The target is endoribonuclease YbeY from Pseudomonadota, possibly a single domain of it.

Target sequence: MAAHRAVLRRERVLRWIGHALRRPAEMAVRIVGEDEGRELNLRFRGRDYATNVLTFDYAREPVVLCDLVLCGPVVEREARGQRKTLEAHYAHLLVHGTLHAQGYDHEGGQRQALEMEAAEILLLGALGYPNPY

Starting nanobody, numbered sequentially along the chain: QVQLVESGGGLVRTGGSLRLSCAASGSINSRNVFKWYRQAPGLQREWIATIMSSGRVYYASSVEGRFTGSRENEETVYLYLNNLEPEDTAVYYCEVVVFGSGKSYWGQGTQVTVSS

Computed backbone of the complex, before any changes:
């Protein structure tokens, strides 16, 4: 977890989220282990496995209110499997979660998924990260 | 668990004022956001104000300039209702978003009735 804390410096996380926001926001970001990630996913989503990010969207308008909960071990495994740096993968997931909190929906069909991916690519590029797709 | 209690509603004449209170019981995370809503009979619940953890307040256009929200502390907020009109008659609800909890919490509501 120390390597994850080094990647997740406050000013960096604020910059990632700030680039993706179009409205005022109050958000919390938590990093959890696999057991807690599995428990939260089971309790709130009915799925008995840890997922990379859980989002709790409390409001979208006029102010974005949400929690983002990231499972460190899952994120680390995904970064290795995709040959990404841990930093680039966290940047992508936080940008993704922030877009989701504002109403982007990658599950509403192919068009909506492509629109969200295009926004992510542009935002990450502006932040200095490669295309995550 | 968080319980919210709204109070301060009542019957008031047109042009009058009321102060509503919303108080959370139990220990809550200091990072929270309170929201005020109202629901008139037969209408959908309407958002009217959001009180950020900093104390900054955002208002719906329908009440801006007449209603004032404020934060007393981490557990208590107020809504000052001024220059009340009959169309302000509604049950007023508060909601608190407590970051880290996975959900928000609601009070039971307090009735405001504005007589002509």
């Amino acid at each position: 977890m120390a390597a994850h804390r080094a990647v997740l410096r406050r000013e960096r996380v604020l910059r990632w989220i700030g680039h993706a926001l179009r409205r005022p926001a109050e958000m919390a970001v938590r990093i959890v282990g696999e057991d807690e990630g599995r428990e939260l996913n089971l309790r709130f989503r009915g799925r008995d496995y840890a997922t990379n990010v859980l989002t709790f969207d409390y409001a979208r308008e006029p102010v974005v209110l949400c929690d983002l909960v990231l499972c460190g071990p899952v994120v680390e495994r995904e970064a290795r499997g995709q040959r990404k740096t841990l930093e680039a993968h966290y940047a992508h997931l936080l940008v993704h979660g922030t877009l989701h909190a504002q109403g982007y929906d990658h599950e509403g069909g192919q068009r909506q998924a492509l629109e969200m991916e295009a926004a992510e690519i542009l935002l990450l590029g502006a932040l200095g990260y490669p295309n995550p797709y | 668990q968080v319980q919210l209690v709204e109070s301060g509603g009542g019957l008031v004449r047109t042009g009058g004022s009321l102060r509503l209170s919303c108080a959370a019981s139990g220990s809550i995370n200091s990072r929270n956001v309170f929201k005020w809503y109202r629901q008139a009979p037969g209408l959908q619940r309407e958002w009217i104000a959001t009180i950020m953890s900093s104390g900054r307040v955002y208002y719906a256009s329908s009440v801006e300039g007449r209603f004032t929200g404020s934060r007393e502390n981490e557990e208590t907020v107020y809504l000052y209702l001024n220059n009340l009109e009959p169309e302000d008659t509604a049950v007023y609800y508060c909601e608190v978003v407590v970051f880290g909890s996975g959900k928000s919490y609601w009070g039971q509501g307090t009735q405001v009735t504005v007589s002509s």

All structures, and all judgments of whether an edit helps or harms binding, are computed rather than measured.

V33A+F99P sharply impairs predicted binding relative to the starting nanobody, which remains the template for editing. In the template, binder V33 in CDR1 rests against target E26 and L65, while binder F99 in CDR3 covers those two residues along with A28, C66 and D67. The mutant cannot be placed reliably on the target. Both edits remove nonpolar surface, and proline may also distort the loop, but their effects are not separated.

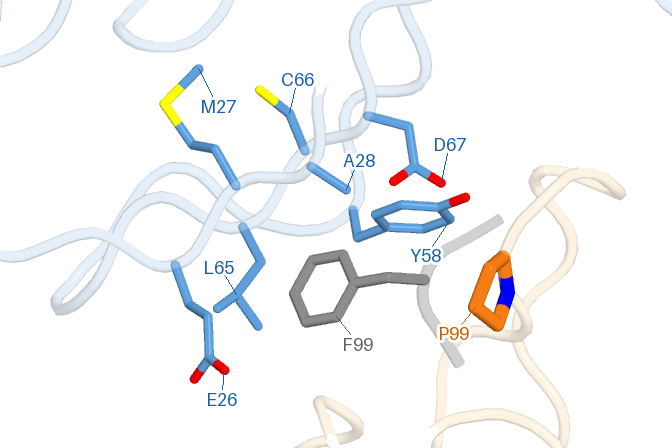
F99P is overlaid on the template's pose near target E26, A28, L65 and D67, with the old side chain gray, the new one orange and target residues blue. Throughout, dashed lines are the polar contacts of just the one model drawn; the text goes by what most predictions agree on, which may be fewer bonds.

Of the template and the N32S+S101E mutant, the better predicted binder is the mutant, which becomes the template. Binder position 32 in CDR1 has no stable contact before or after, and position 101 in CDR3 only grazes target F44, Y58 and D67. Elsewhere, binder M52 gains contact with target L65, while target E26 loses its packing with binder V33 and its backbone hydrogen bond with binder S53. These shifts do not readily explain the gain.

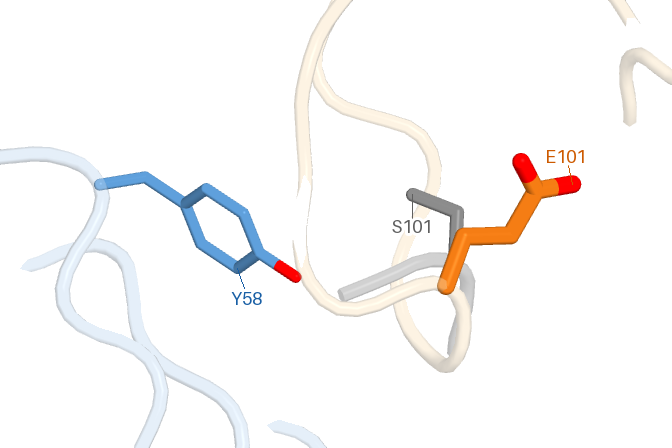
S101E is shown with target Y58.

According to the structural model, R31H+G100R greatly decreases binding. Binder R31 in CDR1 forms a salt bridge with target E26 and a hydrogen bond to the target M27 backbone, and binder G100 in CDR3 makes a backbone hydrogen bond to target D67. No dependable complex emerges for the mutant. The shorter, mostly neutral histidine probably cannot replace the salt bridge, and arginine may not fit where glycine sits.

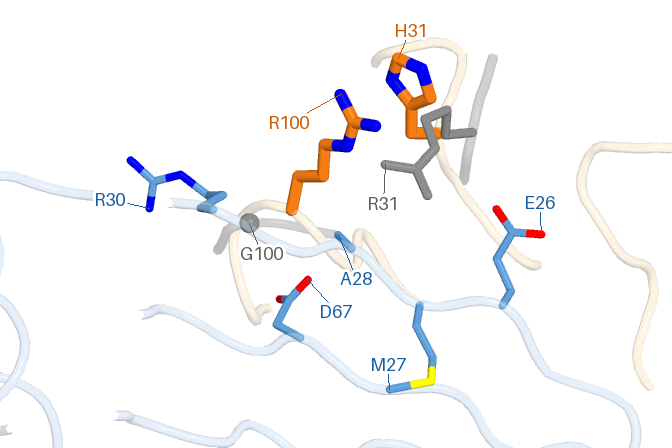
R31H+G100R is overlaid on the template's pose near target E26, M27, R30 and D67.

Where V97N+F99Y is made, predicted affinity falls steeply. In the template's CDR3, V97 lies against target Y58, which binder F99 now also contacts. The mutant's binding mode is uncertain. Both edits add polar groups, which may be costly to bury against the target's strands without hydrogen-bond partners.

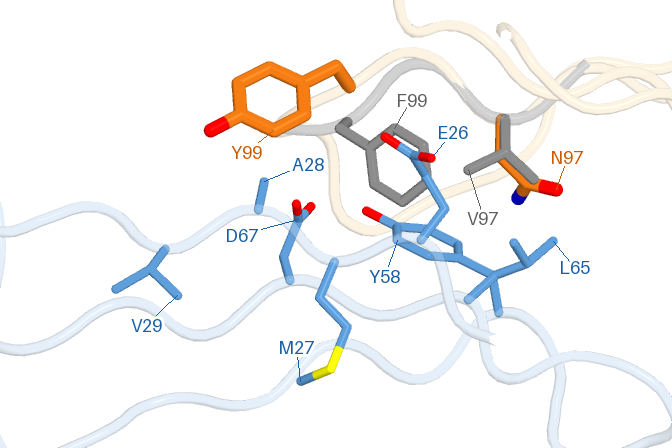
V97N+F99Y is overlaid on the template's pose near target E26, A28, Y58 and D67.

With V98L+S104D in place, the binder is predicted to fall far short of the template and has no well-defined position on the target. Both original CDR3 residues merely brush target Y58, so direct contacts do not account for the loss. An altered loop shape or the added negative charge could be responsible.

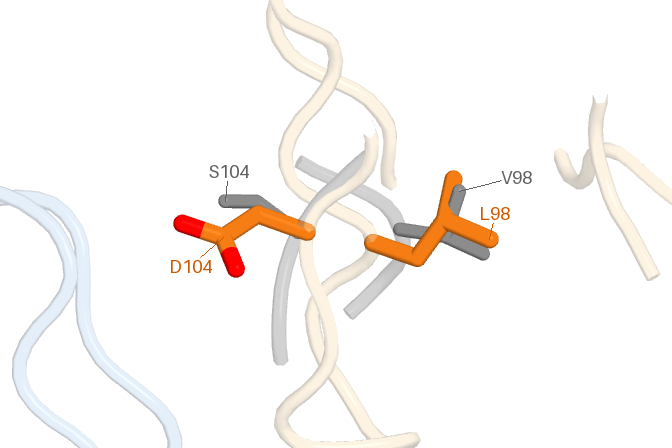
V98L+S104D is overlaid on the template's pose, with no target residue close enough to draw.

V97I+G102F improves predicted binding, and both edits enter the template. Binder I97 keeps the contact with target Y58. Binder G102 in CDR3 offers only a backbone hydrogen bond to that tyrosine, whereas F102 retains the bond and lays its ring against target L40, F44, F56, D67 and V69. Binder V33 also regains target E26. Covering this largely hydrophobic patch of helix and strand is the likely benefit, although I97 may contribute.

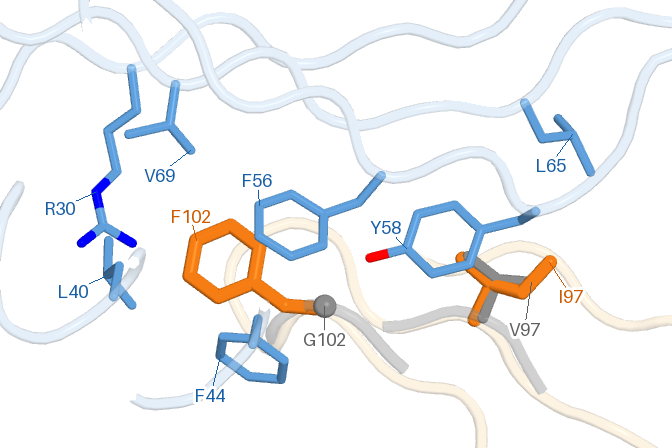
V97I+G102F is shown with target L40, F44, F56, Y58 and V69.

Between the template and the I97W+F102I mutant, the template is by far the better predicted binder. The mutant has no trustworthy pose. Tryptophan may be too bulky for the space beside target Y58, and the branched isoleucine may fit poorly where the phenyl ring meets target L40, F44 and F56.

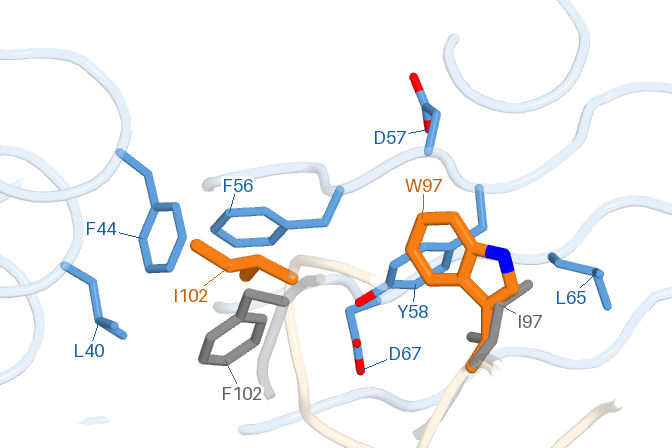
I97W+F102I is overlaid on the template's pose near target L40, F44, F56 and Y58.

In the structural model, F99P+F102Y decreases binding. Binder Y102 keeps the phenylalanine's contacts and adds a hydrogen bond to target R30, but binder P99 touches only target Y58. Binder R31 moves its salt bridge from target E26 to D67 and releases the M27 backbone. Binder V33 loses target E26, while binder T50 gains target P62. Lost packing at position 99 is the more plausible cause, though neither edit is tested alone.

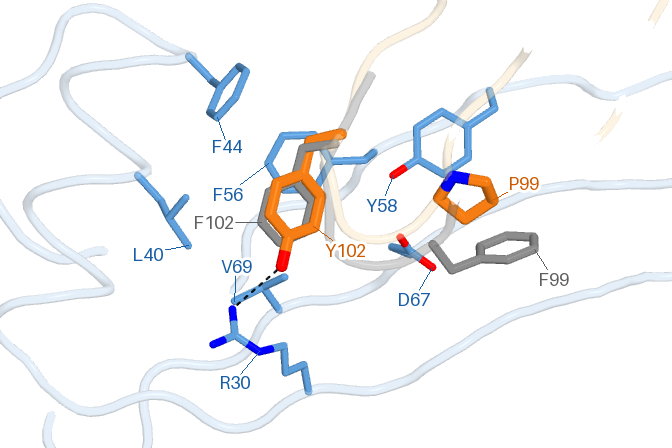
F99P+F102Y is shown with target R30, F44, F56, Y58 and D67.

Where I97Y+F102Q is made, modelled affinity drops a long way, and the complex is no longer predicted with confidence. A large aromatic residue at binder position 97 may again crowd target Y58, while glutamine at 102 would bring a polar amide to the hydrophobic patch.

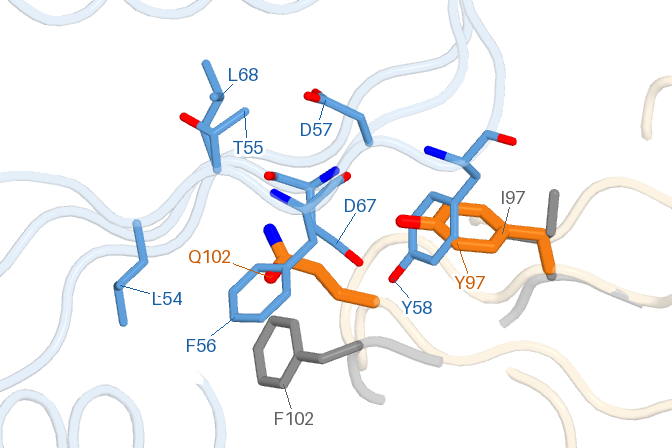
I97Y+F102Q is overlaid on the template's pose near target F56, Y58 and D67.

With V98K in place, the binder roughly matches the template in predicted binding, and the edit is not kept. Binder V98 has only glancing contact with target Y58 and D67, and lysine with Y58 alone. This side chain probably lies outside the packed interface, where a charge is tolerable.

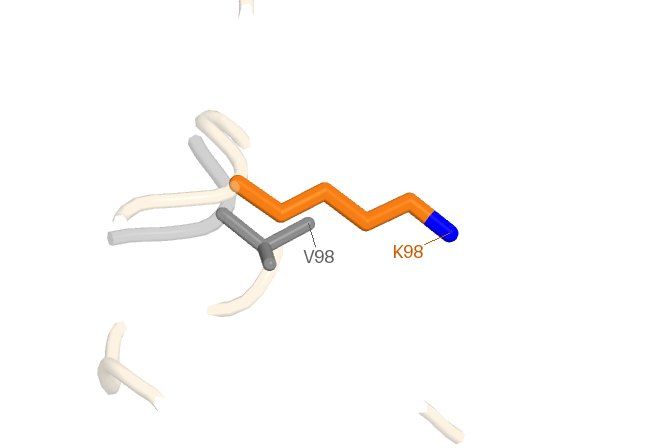
V98K is shown with no target residue near enough to draw.

S53D+G100R severely impairs predicted binding and leaves the pose unresolved. Binder S53 in CDR2 hydrogen-bonds to target E26, so aspartate would set two negative charges side by side. Arginine at binder position 100 may disturb the backbone bond to target D67. G100R now appears in two heavy losses, but each time with a second edit.

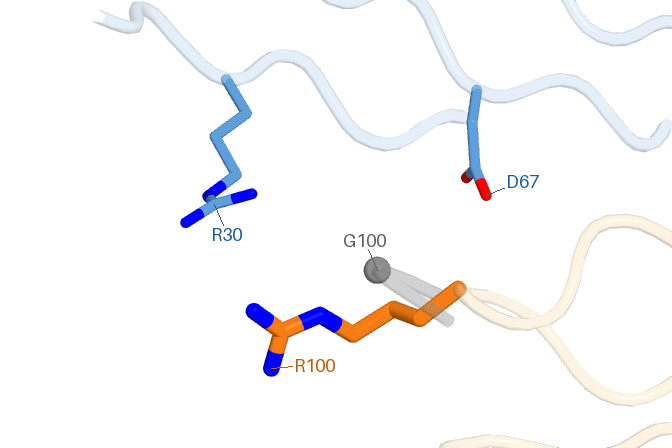
G100R is shown with target R30 and D67.

Of the template and the F99L mutant, the template is expected to bind better. Binder L99 still reaches target E26 and Y58 but gives up A28, L65, C66 and D67. This single edit suggests that hydrophobicity alone is insufficient here, and that a broad, flat ring is better able to span the neighboring strands.

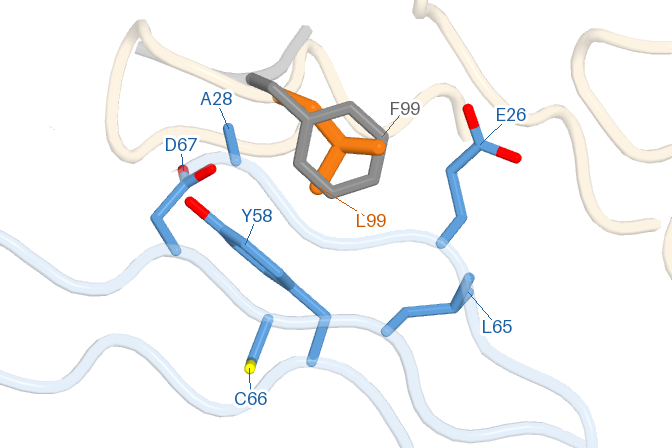
F99L is shown with target E26, A28, Y58, L65, C66 and D67.

According to the model, V98I increases binding, and it is carried into the template. Binder I98 only skims target Y58 and loses the valine's faint contact with target D67. The gains appear at target E26, which acquires packing from binder R31 and recovers its backbone hydrogen bond with binder S53. The effect is probably indirect, perhaps through the conformation of CDR3.

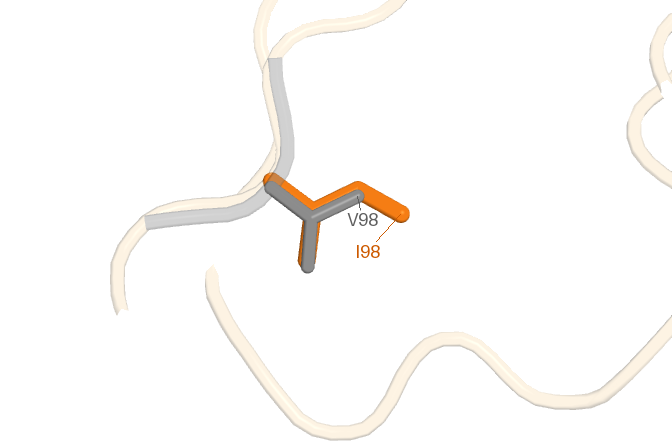
V98I is shown with no target residue within drawing range.

Where F99L is made in this new template, predicted affinity slips again. Binder L99 contacts target E26, M27 and Y58 but loses A28, C66 and D67, and binder R31 no longer packs against target E26. A new backbone hydrogen bond from binder K103 to target Y58 apparently does not make up for the missing ring.

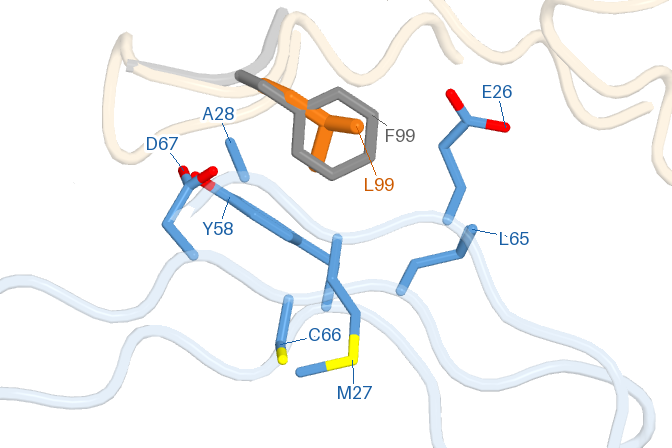
F99L is shown with target E26, M27, A28, Y58, C66 and D67.

With R31W+F102L in place, the binder is predicted to underperform the template. Binder W31 hydrogen-bonds to target E26 and lies against M27 and A28, but the salt bridge and the bond to the M27 backbone are gone. Binder L102 keeps all of the phenylalanine's partners. Binder Y58, I97 and G100 gain contacts with target P62, L65 and R30, respectively, while binder F99 loses target D67. The missing charge pair may explain the decline, as may thinner coverage by leucine.

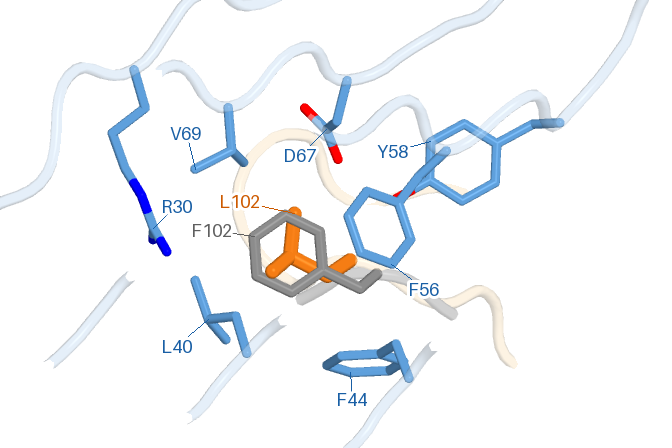
F102L is shown with target L40, F44, F56, Y58 and V69.

F99I+F102D greatly weakens predicted binding, and no credible pose is found. Isoleucine probably cannot reproduce the reach of binder F99 across target E26, A28, Y58, C66 and D67. Aspartate at binder position 102 would put a negative charge on the hydrophobic patch, next to the acidic target D67.

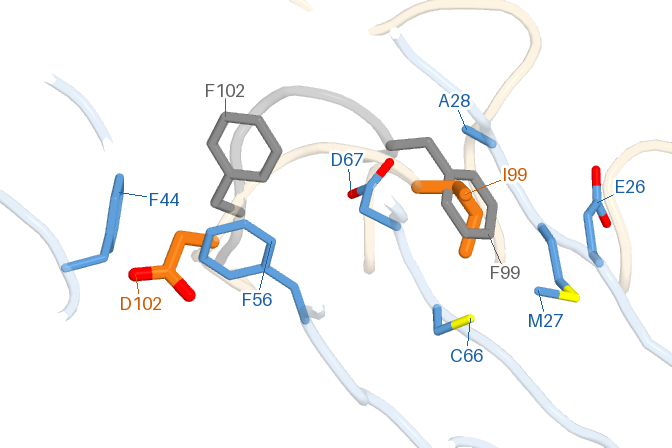
F99I+F102D is overlaid on the template's pose near target E26, A28, F44, F56 and D67.

The best design overall is N32S+V97I+V98I+S101E+G102F, which is predicted to bind far better than the starting nanobody.

Final sequence: QVQLVESGGGLVRTGGSLRLSCAASGSINSRSVFKWYRQAPGLQREWIATIMSSGRVYYASSVEGRFTGSRENEETVYLYLNNLEPEDTAVYYCEVIIFGEFKSYWGQGTQVTVSS

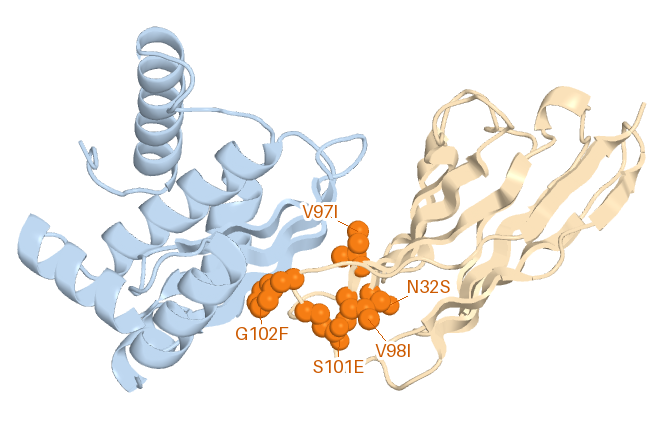
The final complex has the target in pale blue and the binder in pale orange, with side chains that differ from the start as orange spheres.

The predictions favor a binder with two phenylalanines in CDR3. F99 spans the target strands around E26, A28, Y58, C66 and D67, and is the better supported because replacing it with leucine alone is harmful in two templates. F102 covers the hydrophobic patch of target L40, F44, F56 and V69. Around them, the favored binder has a medium-sized aliphatic residue at 97 against target Y58, isoleucine at 98, and glycine at 100 bonded through its backbone to target D67. Target E26 is best met by a positive charge and a hydrogen-bond donor, here binder R31 and S53. Binder V33, W47, M52 and Y58 complete the interface with nonpolar contacts across target P24, P62, V63 and L65.

The predictions disfavor smaller side chains at binder position 99. With less certainty, since the evidence comes from paired edits, they also argue against tyrosine at 99, aromatic or polar residues at 97, isoleucine, glutamine or aspartate at 102, arginine at 100, aspartate at 53 or 104, and removal of the arginine at 31.